# Fitting a minibinder to a Paenibacillaceae dehydrogenase

The binder covers a mostly helical surface of a dehydrogenase from Paenibacillaceae, along with a short stretch of loop. Nonpolar, polar and charged side chains all lie within this patch.

The target sequence, which may be one domain of the enzyme: MKHQAKNQQPELPKARNIRRTCQSELYRAIKRMKVWIPEDKVKAAEKLYFQKVAANLVWIHENRSNRQKQLEWWEAHVCDELVAILEVDRQRFADAFKDAYGG

The starting design, a 94-residue minibinder: SEAERLKEILKKMIRAVKKYLSKGGDIDDIIEEVKEAIEEIEKIEDSISARIVKRFLKRMYKKLKKNKNISKETIKRYLYILKVFLALVEWENE

This is the structural model for those sequences.
Amino acid sequence: MKHQAKNQQPELPKARNIRRTCQSELYRAIKRMKVWIPEDKVKAAEKLYFQKVAANLVWIHENRSNRQKQLEWWEAHVCDELVAILEVDRQRFADAFKDAYGG
Amino acid sequence: SEAERLKEILKKMIRAVKKYLSKGGDIDDIIEEVKEAIEEIEKIEDSISARIVKRFLKRMYKKLKKNKNISKETIKRYLYILKVFLALVEWENE
Repeated sequence: MKHQAKNQQPELPKARNIRRTCQSELYRAIKRMKVWIPEDKVKAAEKLYFQKVAANLVWIHENRSNRQKQLEWWEAHVCDELVAILEVDRQRFADAFKDAYGG
Repeated sequence: SEAERLKEILKKMIRAVKKYLSKGGDIDDIIEEVKEAIEEIEKIEDSISARIVKRFLKRMYKKLKKNKNISKETIKRYLYILKVFLALVEWENE
């Protein structure tokens, strides 16, 4: 029996919504960490994340149905730069992001 | 400014791809537009956004040159990506 999904492949957000999607994904991770982060650092992290997504959009589209592979890519190529900007614990941030992703 | 030049290049590319999708035409027109856009971006001072756009346009150029019968769905994907790049450049200049 199929899962109760609508029997469709996941789609990328509309181009006009990608910035907001990146912001939301970071917000959910930051919220789960329950730490206060200065607004300037959050905005810098959002910019970097959007740049990383834009730079890899072809790969992301090709792998849009593989959540695990996307998280592995994010942890390998994005996580450390975000941690450097946000000045948070890497393991806590990575765990929070993975917990919030997709969910 | 460099950002305004990059936005104009992207808008020109987006218009060309939209025209091809809506009115049909010769894929060689898109190939020439991509080639011109690459040449224009080469003149822009190096930036993260310029590198992202340039890398994609070079990939697009190579794929179109290899396969002029490329699917309409692939061209729609290119349009999506160009629009995301425009959103990135616009946001960076806010």

The binder meets the target mainly through its third and fourth helices. Every structure here is computer-generated, and every effect on binding is predicted from those structures rather than measured. Each mutant is made from the current lead, the best design so far, and compared with it.

## The middle of the interface

Should the pair Tyr80 to Met and Val84 to Asp be avoided? On binder helix 4, Tyr80 lies against the target's Leu12, Lys14, Ala15 and Leu57 and hydrogen-bonds to the backbone of its Pro13. Val84 nestles among the target's Ala15, Ile18, Phe50 and Leu57.

Yes, predicted binding drops sharply, and the starting design remains the current lead. The mutant has no reliable placement on the target. Burying aspartate's charge among nonpolar groups is probably costly, and methionine lacks tyrosine's hydroxyl, but the two effects cannot be separated.

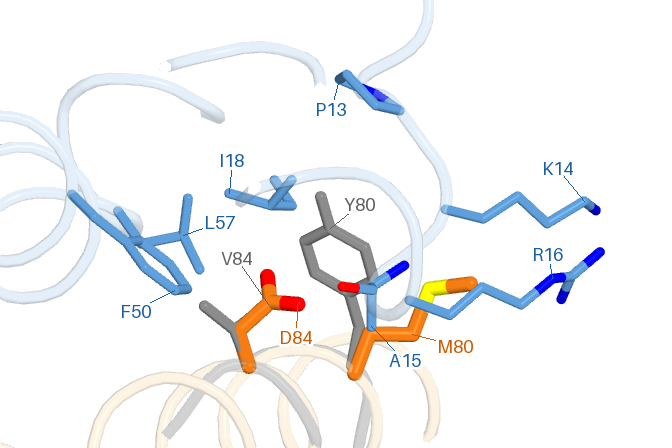
Tyr80 to Met and Val84 to Asp are laid onto the earlier design's pose, with old side chains gray, new ones orange, and target residues including Pro13, Ile18, Phe50 and Leu57 blue. Here and below, any dashes link polar atoms that lie close in one sampled model; the discussion ignores those that don't recur across predictions.

Which way does affinity shift with Phe56 to Ile and Ile81 to Val? Phe56, on binder helix 3, touches the target's Val58, while Ile81, on helix 4, touches its Leu57.

Downward; predicted affinity falls a long way, and no convincing complex emerges. Both replacements are nonpolar but smaller, so they may leave gaps at the interface or between the binder's helices. Either or both could be responsible.

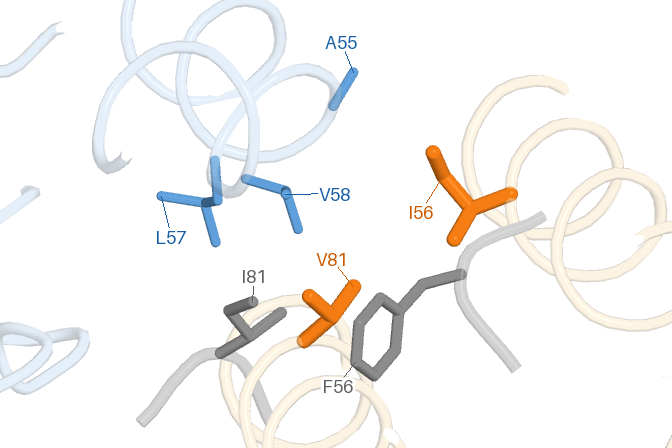
Phe56 to Ile and Ile81 to Val appear with the target's Ala55, Leu57 and Val58.

Could you tell me whether Ile52 to Asn improves affinity? This isoleucine on binder helix 3 rests on the target's Ala55.

No, computed affinity drops steeply. Asparagine still reaches Ala55, which the binder's Phe85 now touches too, while the binder's Tyr80 loses the target's Ala15. Alanine's methyl group offers an amide no hydrogen bond, which probably makes this a poor place for a polar side chain.

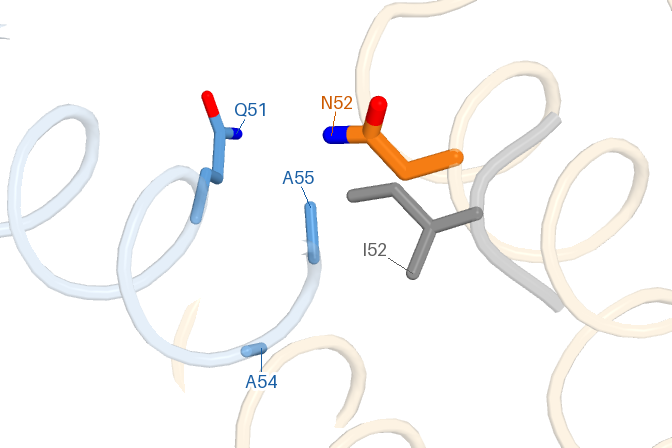
Ile52 to Asn is shown beside the target's Gln51, Ala54 and Ala55.

Should I prioritize Ile52 to Thr, which replaces the same binder isoleucine over the target's Ala55?

No, deprioritize it; predicted binding falls heavily. Threonine keeps the Ala55 contact, but the binder's Arg77 parts from the target's His61, and its Tyr80 from the target's Lys14 and Ala15. Threonine branches like isoleucine yet is shorter and polar, so both mutants at this position suggest a need for nonpolar bulk.

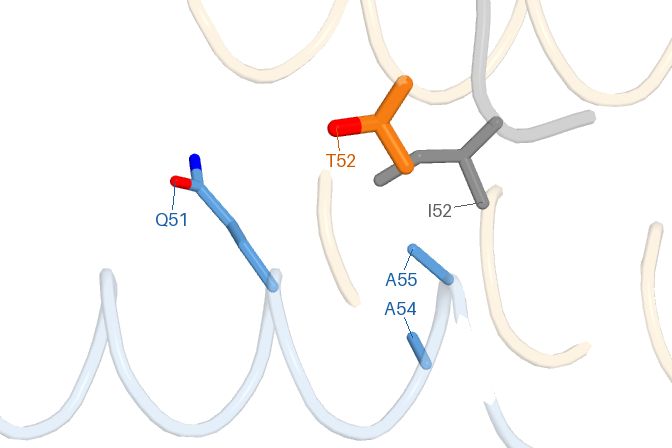
Ile52 to Thr is shown beside the target's Gln51, Ala54 and Ala55.

## The far end of helix 4

I'm planning to introduce Glu92 to Arg, where the binder's glutamate leans on the target's Lys47 and hydrogen-bonds to its Gln51. What happens to binding?

Binding is predicted to decrease greatly, and the mutant's position on the target becomes uncertain. A likely cause is repulsion, since the mutation reverses the charge next to the positive Lys47.

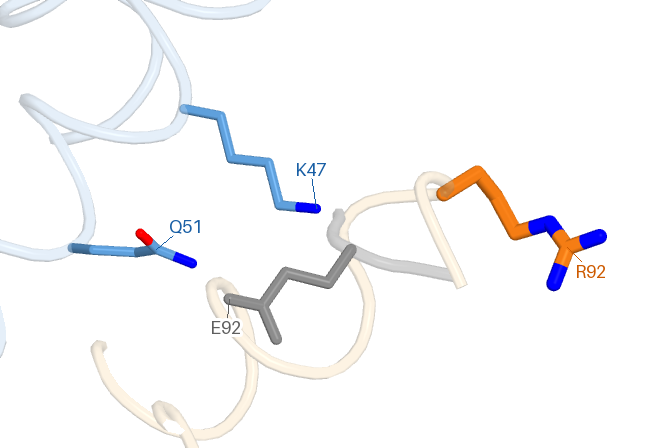
Glu92 to Arg is laid onto the earlier design's pose near the target's Lys47 and Gln51.

Should Trp91 to Arg be avoided? The binder's tryptophan spreads across the target's Arg19, Glu46, Lys47 and Phe50.

Yes, modelled binding drops severely, leaving no dependable arrangement to inspect. A broad indole ring can cover both a phenyl ring and the hydrocarbon stems of charged residues. Arginine probably loses that fit while bringing positive charge close to Arg19 and Lys47.

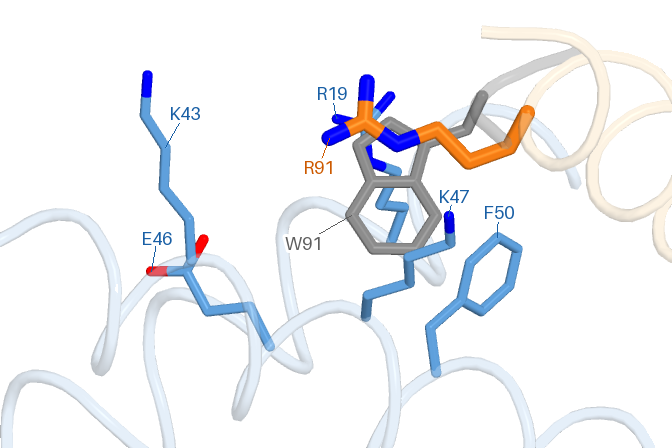
Trp91 to Arg appears with target residues including Arg19, Glu46, Lys47 and Phe50.

In which direction does Leu88 to His move affinity? The binder's leucine sits against the target's Phe50 and Gln51.

Downward; affinity is expected to drop by a wide margin. The mutant cannot be placed with confidence. Histidine's flat, polar ring is plausibly a poor substitute for leucine's hydrocarbon beside Phe50.

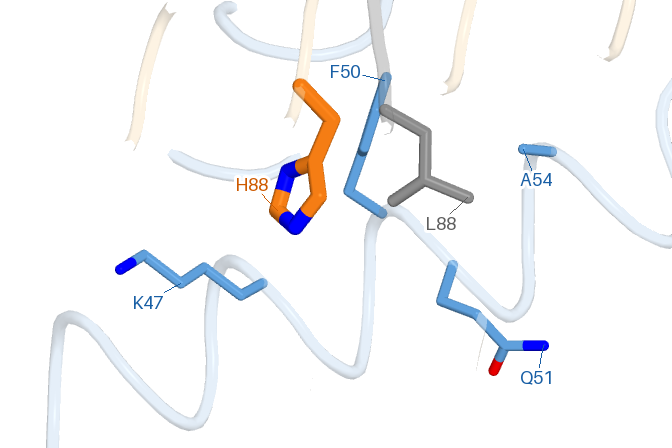
Leu88 to His is drawn with the target's Lys47, Phe50, Gln51 and Ala54.

Does Glu92 to Ile improve affinity? It replaces the binder glutamate that touches the target's Lys47 and hydrogen-bonds to its Gln51.

No, predicted affinity drops, though less than with arginine. Isoleucine touches both residues but cannot make the hydrogen bond. Elsewhere, the binder's Arg77 trades the target's His61 for a salt bridge with its Glu62, and the binder's Tyr80 loses the target's Lys14 and Ala15. Position 92 appears to prefer a negative side chain to a neutral one, and a neutral one to a positive one.

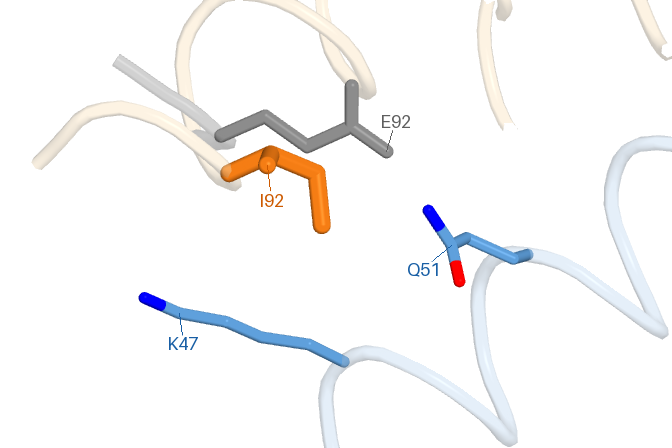
Glu92 to Ile is drawn with the target's Lys47 and Gln51.

## Along the target helix from Phe50 to His61

Should I prioritize Arg59 to Phe when choosing which binders to make? This arginine on binder helix 3 only grazes the target's Val58.

Yes, prioritize it; predicted binding rises, and this mutant becomes the current lead. Phenylalanine settles against Val58. Its ring probably shields the nonpolar valine from water better than a flexible, charged arginine can.

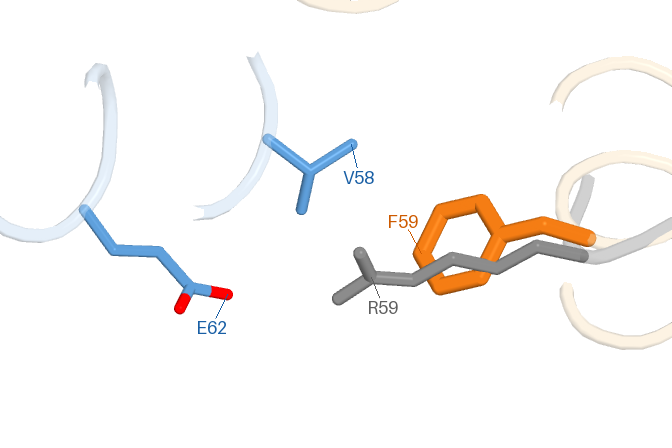
Arg59 to Phe appears beside the target's Val58 and Glu62.

Suppose I introduce Leu88 to Val, at a binder position that touches the target's Phe50 in the current lead. What happens to binding?

Computed binding decreases sharply, so leucine stays. Valine still meets Phe50, and the binder's Ser49, Tyr80 and Val84 gain contacts with the target's Gln51, Pro13 and Ala54, respectively. However, its Phe56 and Phe59 leave the target's Val58, and its Arg77 stops packing against His61. The shorter side chain may make the binder settle differently. Together with the histidine mutant, this suggests that position 88 needs both reach and nonpolar character.

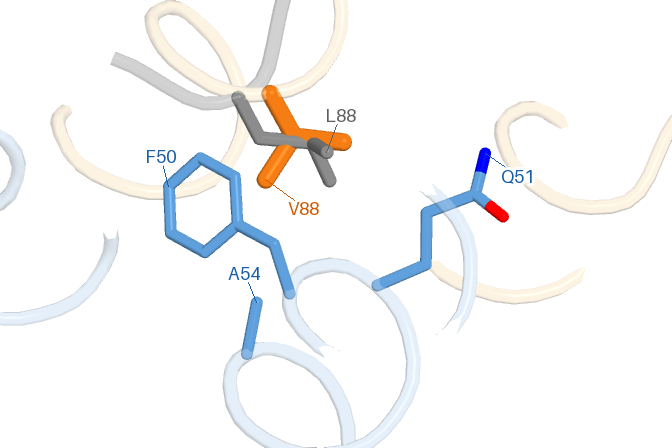
Leu88 to Val appears beside the target's Phe50, Gln51 and Ala54.

Is Arg77 to Leu a mutation to avoid? This arginine on binder helix 4 lies against the target's His61 and hydrogen-bonds to it.

No, it boosts predicted binding and joins Phe59 in the current lead. Leucine stays against His61 without the hydrogen bond. The binder's Val84 picks up the target's Ala54, while its Phe56 eases off the target's Val58. An exposed hydrogen bond competes with water, so a compact nonpolar contact with the histidine ring may be worth more.

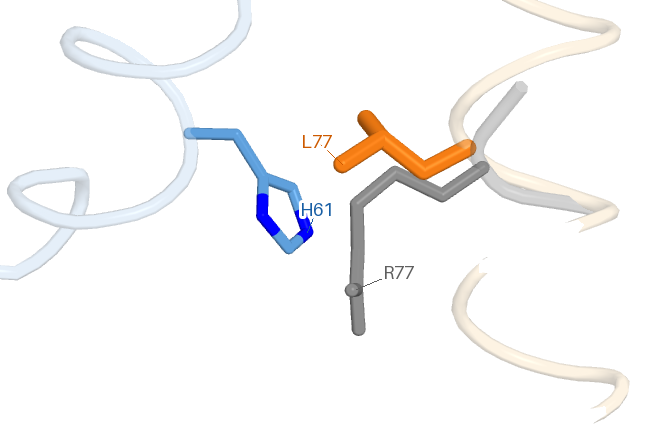
Arg77 to Leu is shown with the target's His61.

## Helix 1, away from the interface

Which way does Glu2 to Gln shift affinity? This glutamate near the start of the binder has no lasting contact with the target.

Neither way; predicted affinity is about the same, and the mutation is not kept. Glutamine also finds no steady partner, presumably because it is too far from the target.

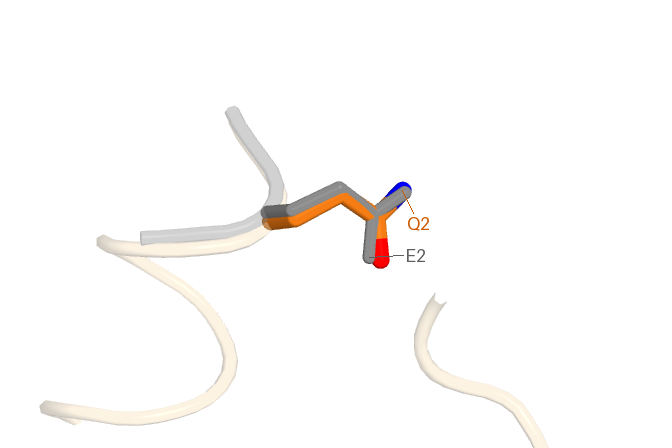
Glu2 to Gln is shown with no target residue near enough to draw.

Can you tell me whether Glu8 to Arg improves affinity? Glu8, also on binder helix 1, makes no consistent target contact.

No, modelled affinity is essentially steady, and the current lead stands. Arginine gains no stable contact either. Unlike the charge reversal at binder position 92, this one has no target residue nearby, which probably explains its lack of effect.

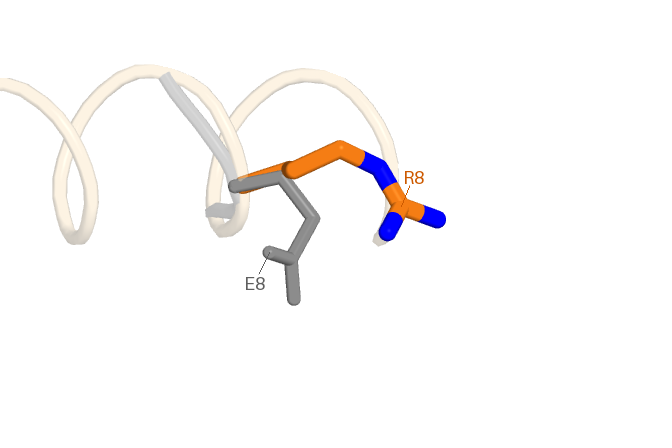
Glu8 to Arg is shown with no target residue in drawing range.

## The target's loop

Should I prioritize Tyr80 to Trp? The binder's tyrosine touches the target's Leu12, Lys14, Ala15 and Leu57 and hydrogen-bonds to its Pro13 backbone.

There is no particular reason to; predicted binding hardly changes, and tyrosine stays. Tryptophan keeps the backbone hydrogen bond and lies against the target's Leu12, Pro13, Ile18 and Leu57. Meanwhile, the binder's Ile52 loses the target's Gln51, and its Val84 loses Ile18 and Ala54. Both aromatic side chains can donate a hydrogen bond, which may be why either serves.

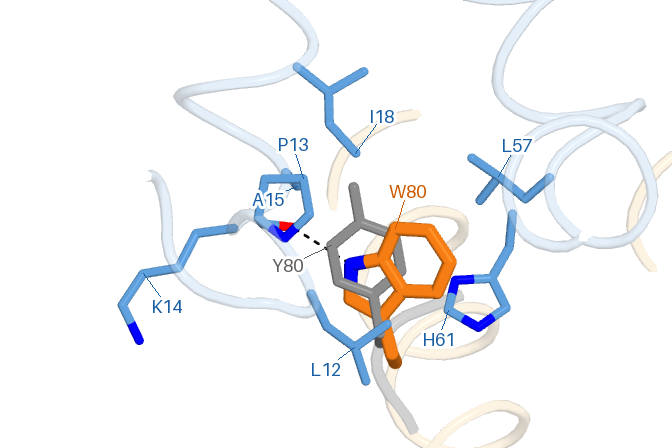
Tyr80 to Trp appears among target residues including Leu12, Pro13, Ile18 and Leu57.

## Helices 1 and 2

I'm planning Ala3 to Pro with Glu36 to Lys, on binder helices 1 and 2, where neither original residue holds a target contact. What happens to binding?

Predicted binding stays roughly level, and neither mutation is carried forward. The new residues do not engage the target either. Proline often disrupts helices but is better tolerated in a first turn, which may apply here.

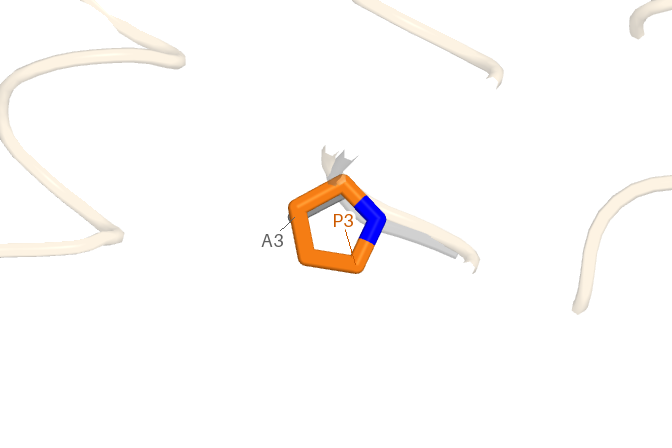
Ala3 to Pro is shown with no target residue close enough to include.

## Around the target's Val58 and Phe50

Should Phe56 to Met be avoided? In the current lead, this residue on binder helix 3 only brushes the target's Val58.

Not necessarily; it is predicted to be about neutral, and phenylalanine is retained. Methionine makes fuller contact with Val58, but that may add little when the binder's Phe59 already covers it.

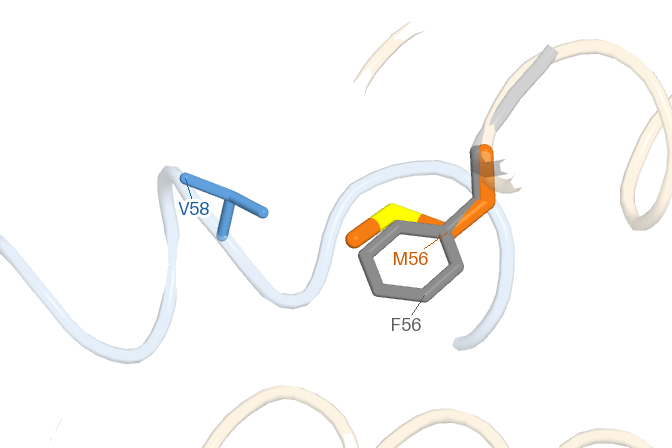
Phe56 to Met is drawn with the target's Val58.

In which direction do Ala87 to Phe and Glu92 to Asp together shift affinity? On binder helix 4, Ala87 scarcely reaches the target's Phe50, while Glu92 touches its Lys47 and hydrogen-bonds to its Gln51.

Upward; predicted affinity rises, and both mutations enter the current lead. Phe87 fits against the target's Ala15, Arg16, Arg19 and Phe50. Asp92 gives up the Gln51 hydrogen bond and forms a salt bridge with Lys47. The binder's Tyr80 loses the target's Lys14 and Ala15, and its Val84 loses Ala54. The ring may fill unused space and the shorter acid may pair better with lysine, but neither mutation is tested alone.

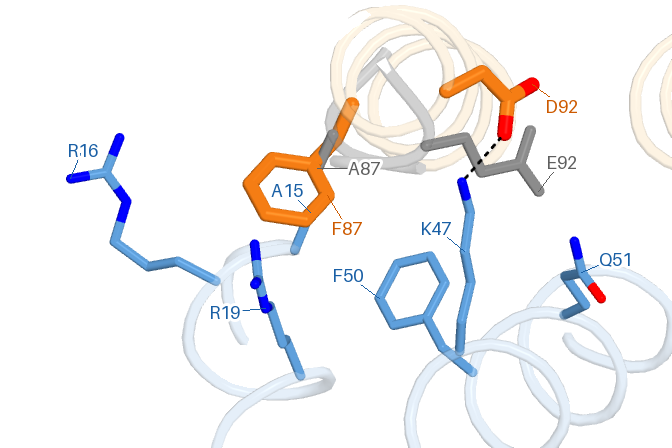
Ala87 to Phe and Glu92 to Asp appear with the target's Ala15, Arg16, Arg19, Lys47, Phe50 and Gln51.

## The whole interface

The best design overall carries Arg59 to Phe, Arg77 to Leu, Ala87 to Phe and Glu92 to Asp. It is predicted to bind far better than the starting design, and its interface is modelled with confidence.

Its sequence: SEAERLKEILKKMIRAVKKYLSKGGDIDDIIEEVKEAIEEIEKIEDSISARIVKRFLKFMYKKLKKNKNISKETIKLYLYILKVFLFLVEWDNE

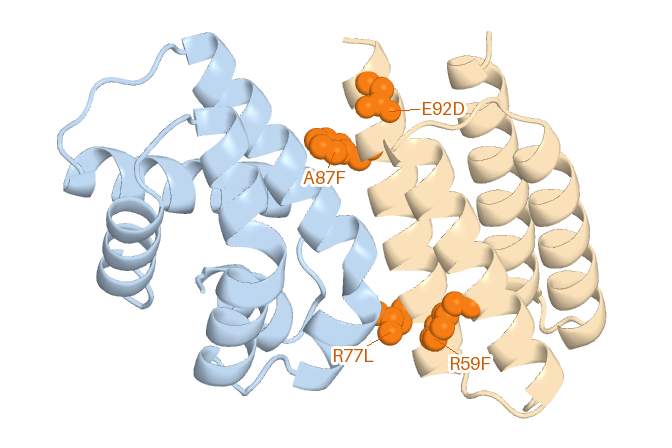
The final complex shows the target in pale blue and the binder in pale orange, with side chains that differ from the start as orange spheres.

The predictions favor a nonpolar center carried by binder helix 4. Its Ile81, Val84, Phe85 and Leu88 cover the target's Phe50, Ala54 and Leu57, while Ile52 on helix 3 covers the target's Ala55. At one edge, the binder's Phe59 and Leu77 suit the target's Val58 and His61 better than arginines do.

They also favor an aromatic hydrogen-bond donor at binder position 80, facing the target's Pro13 backbone, and tryptophan at 91, over its Arg19 and Phe50. An acid at 92 suits the target's Lys47, and phenylalanine at 87 is favored at least in combination with Asp92. The binder's Glu94 forms a salt bridge with the target's Arg19, though no mutant tests its value.

The remote mutations tried on helices 1 and 2 make little predicted difference. The predictions argue against putting polar or charged side chains in the nonpolar center, shortening the side chains that fill it, and placing positive charge beside the target's Lys47 and Arg19.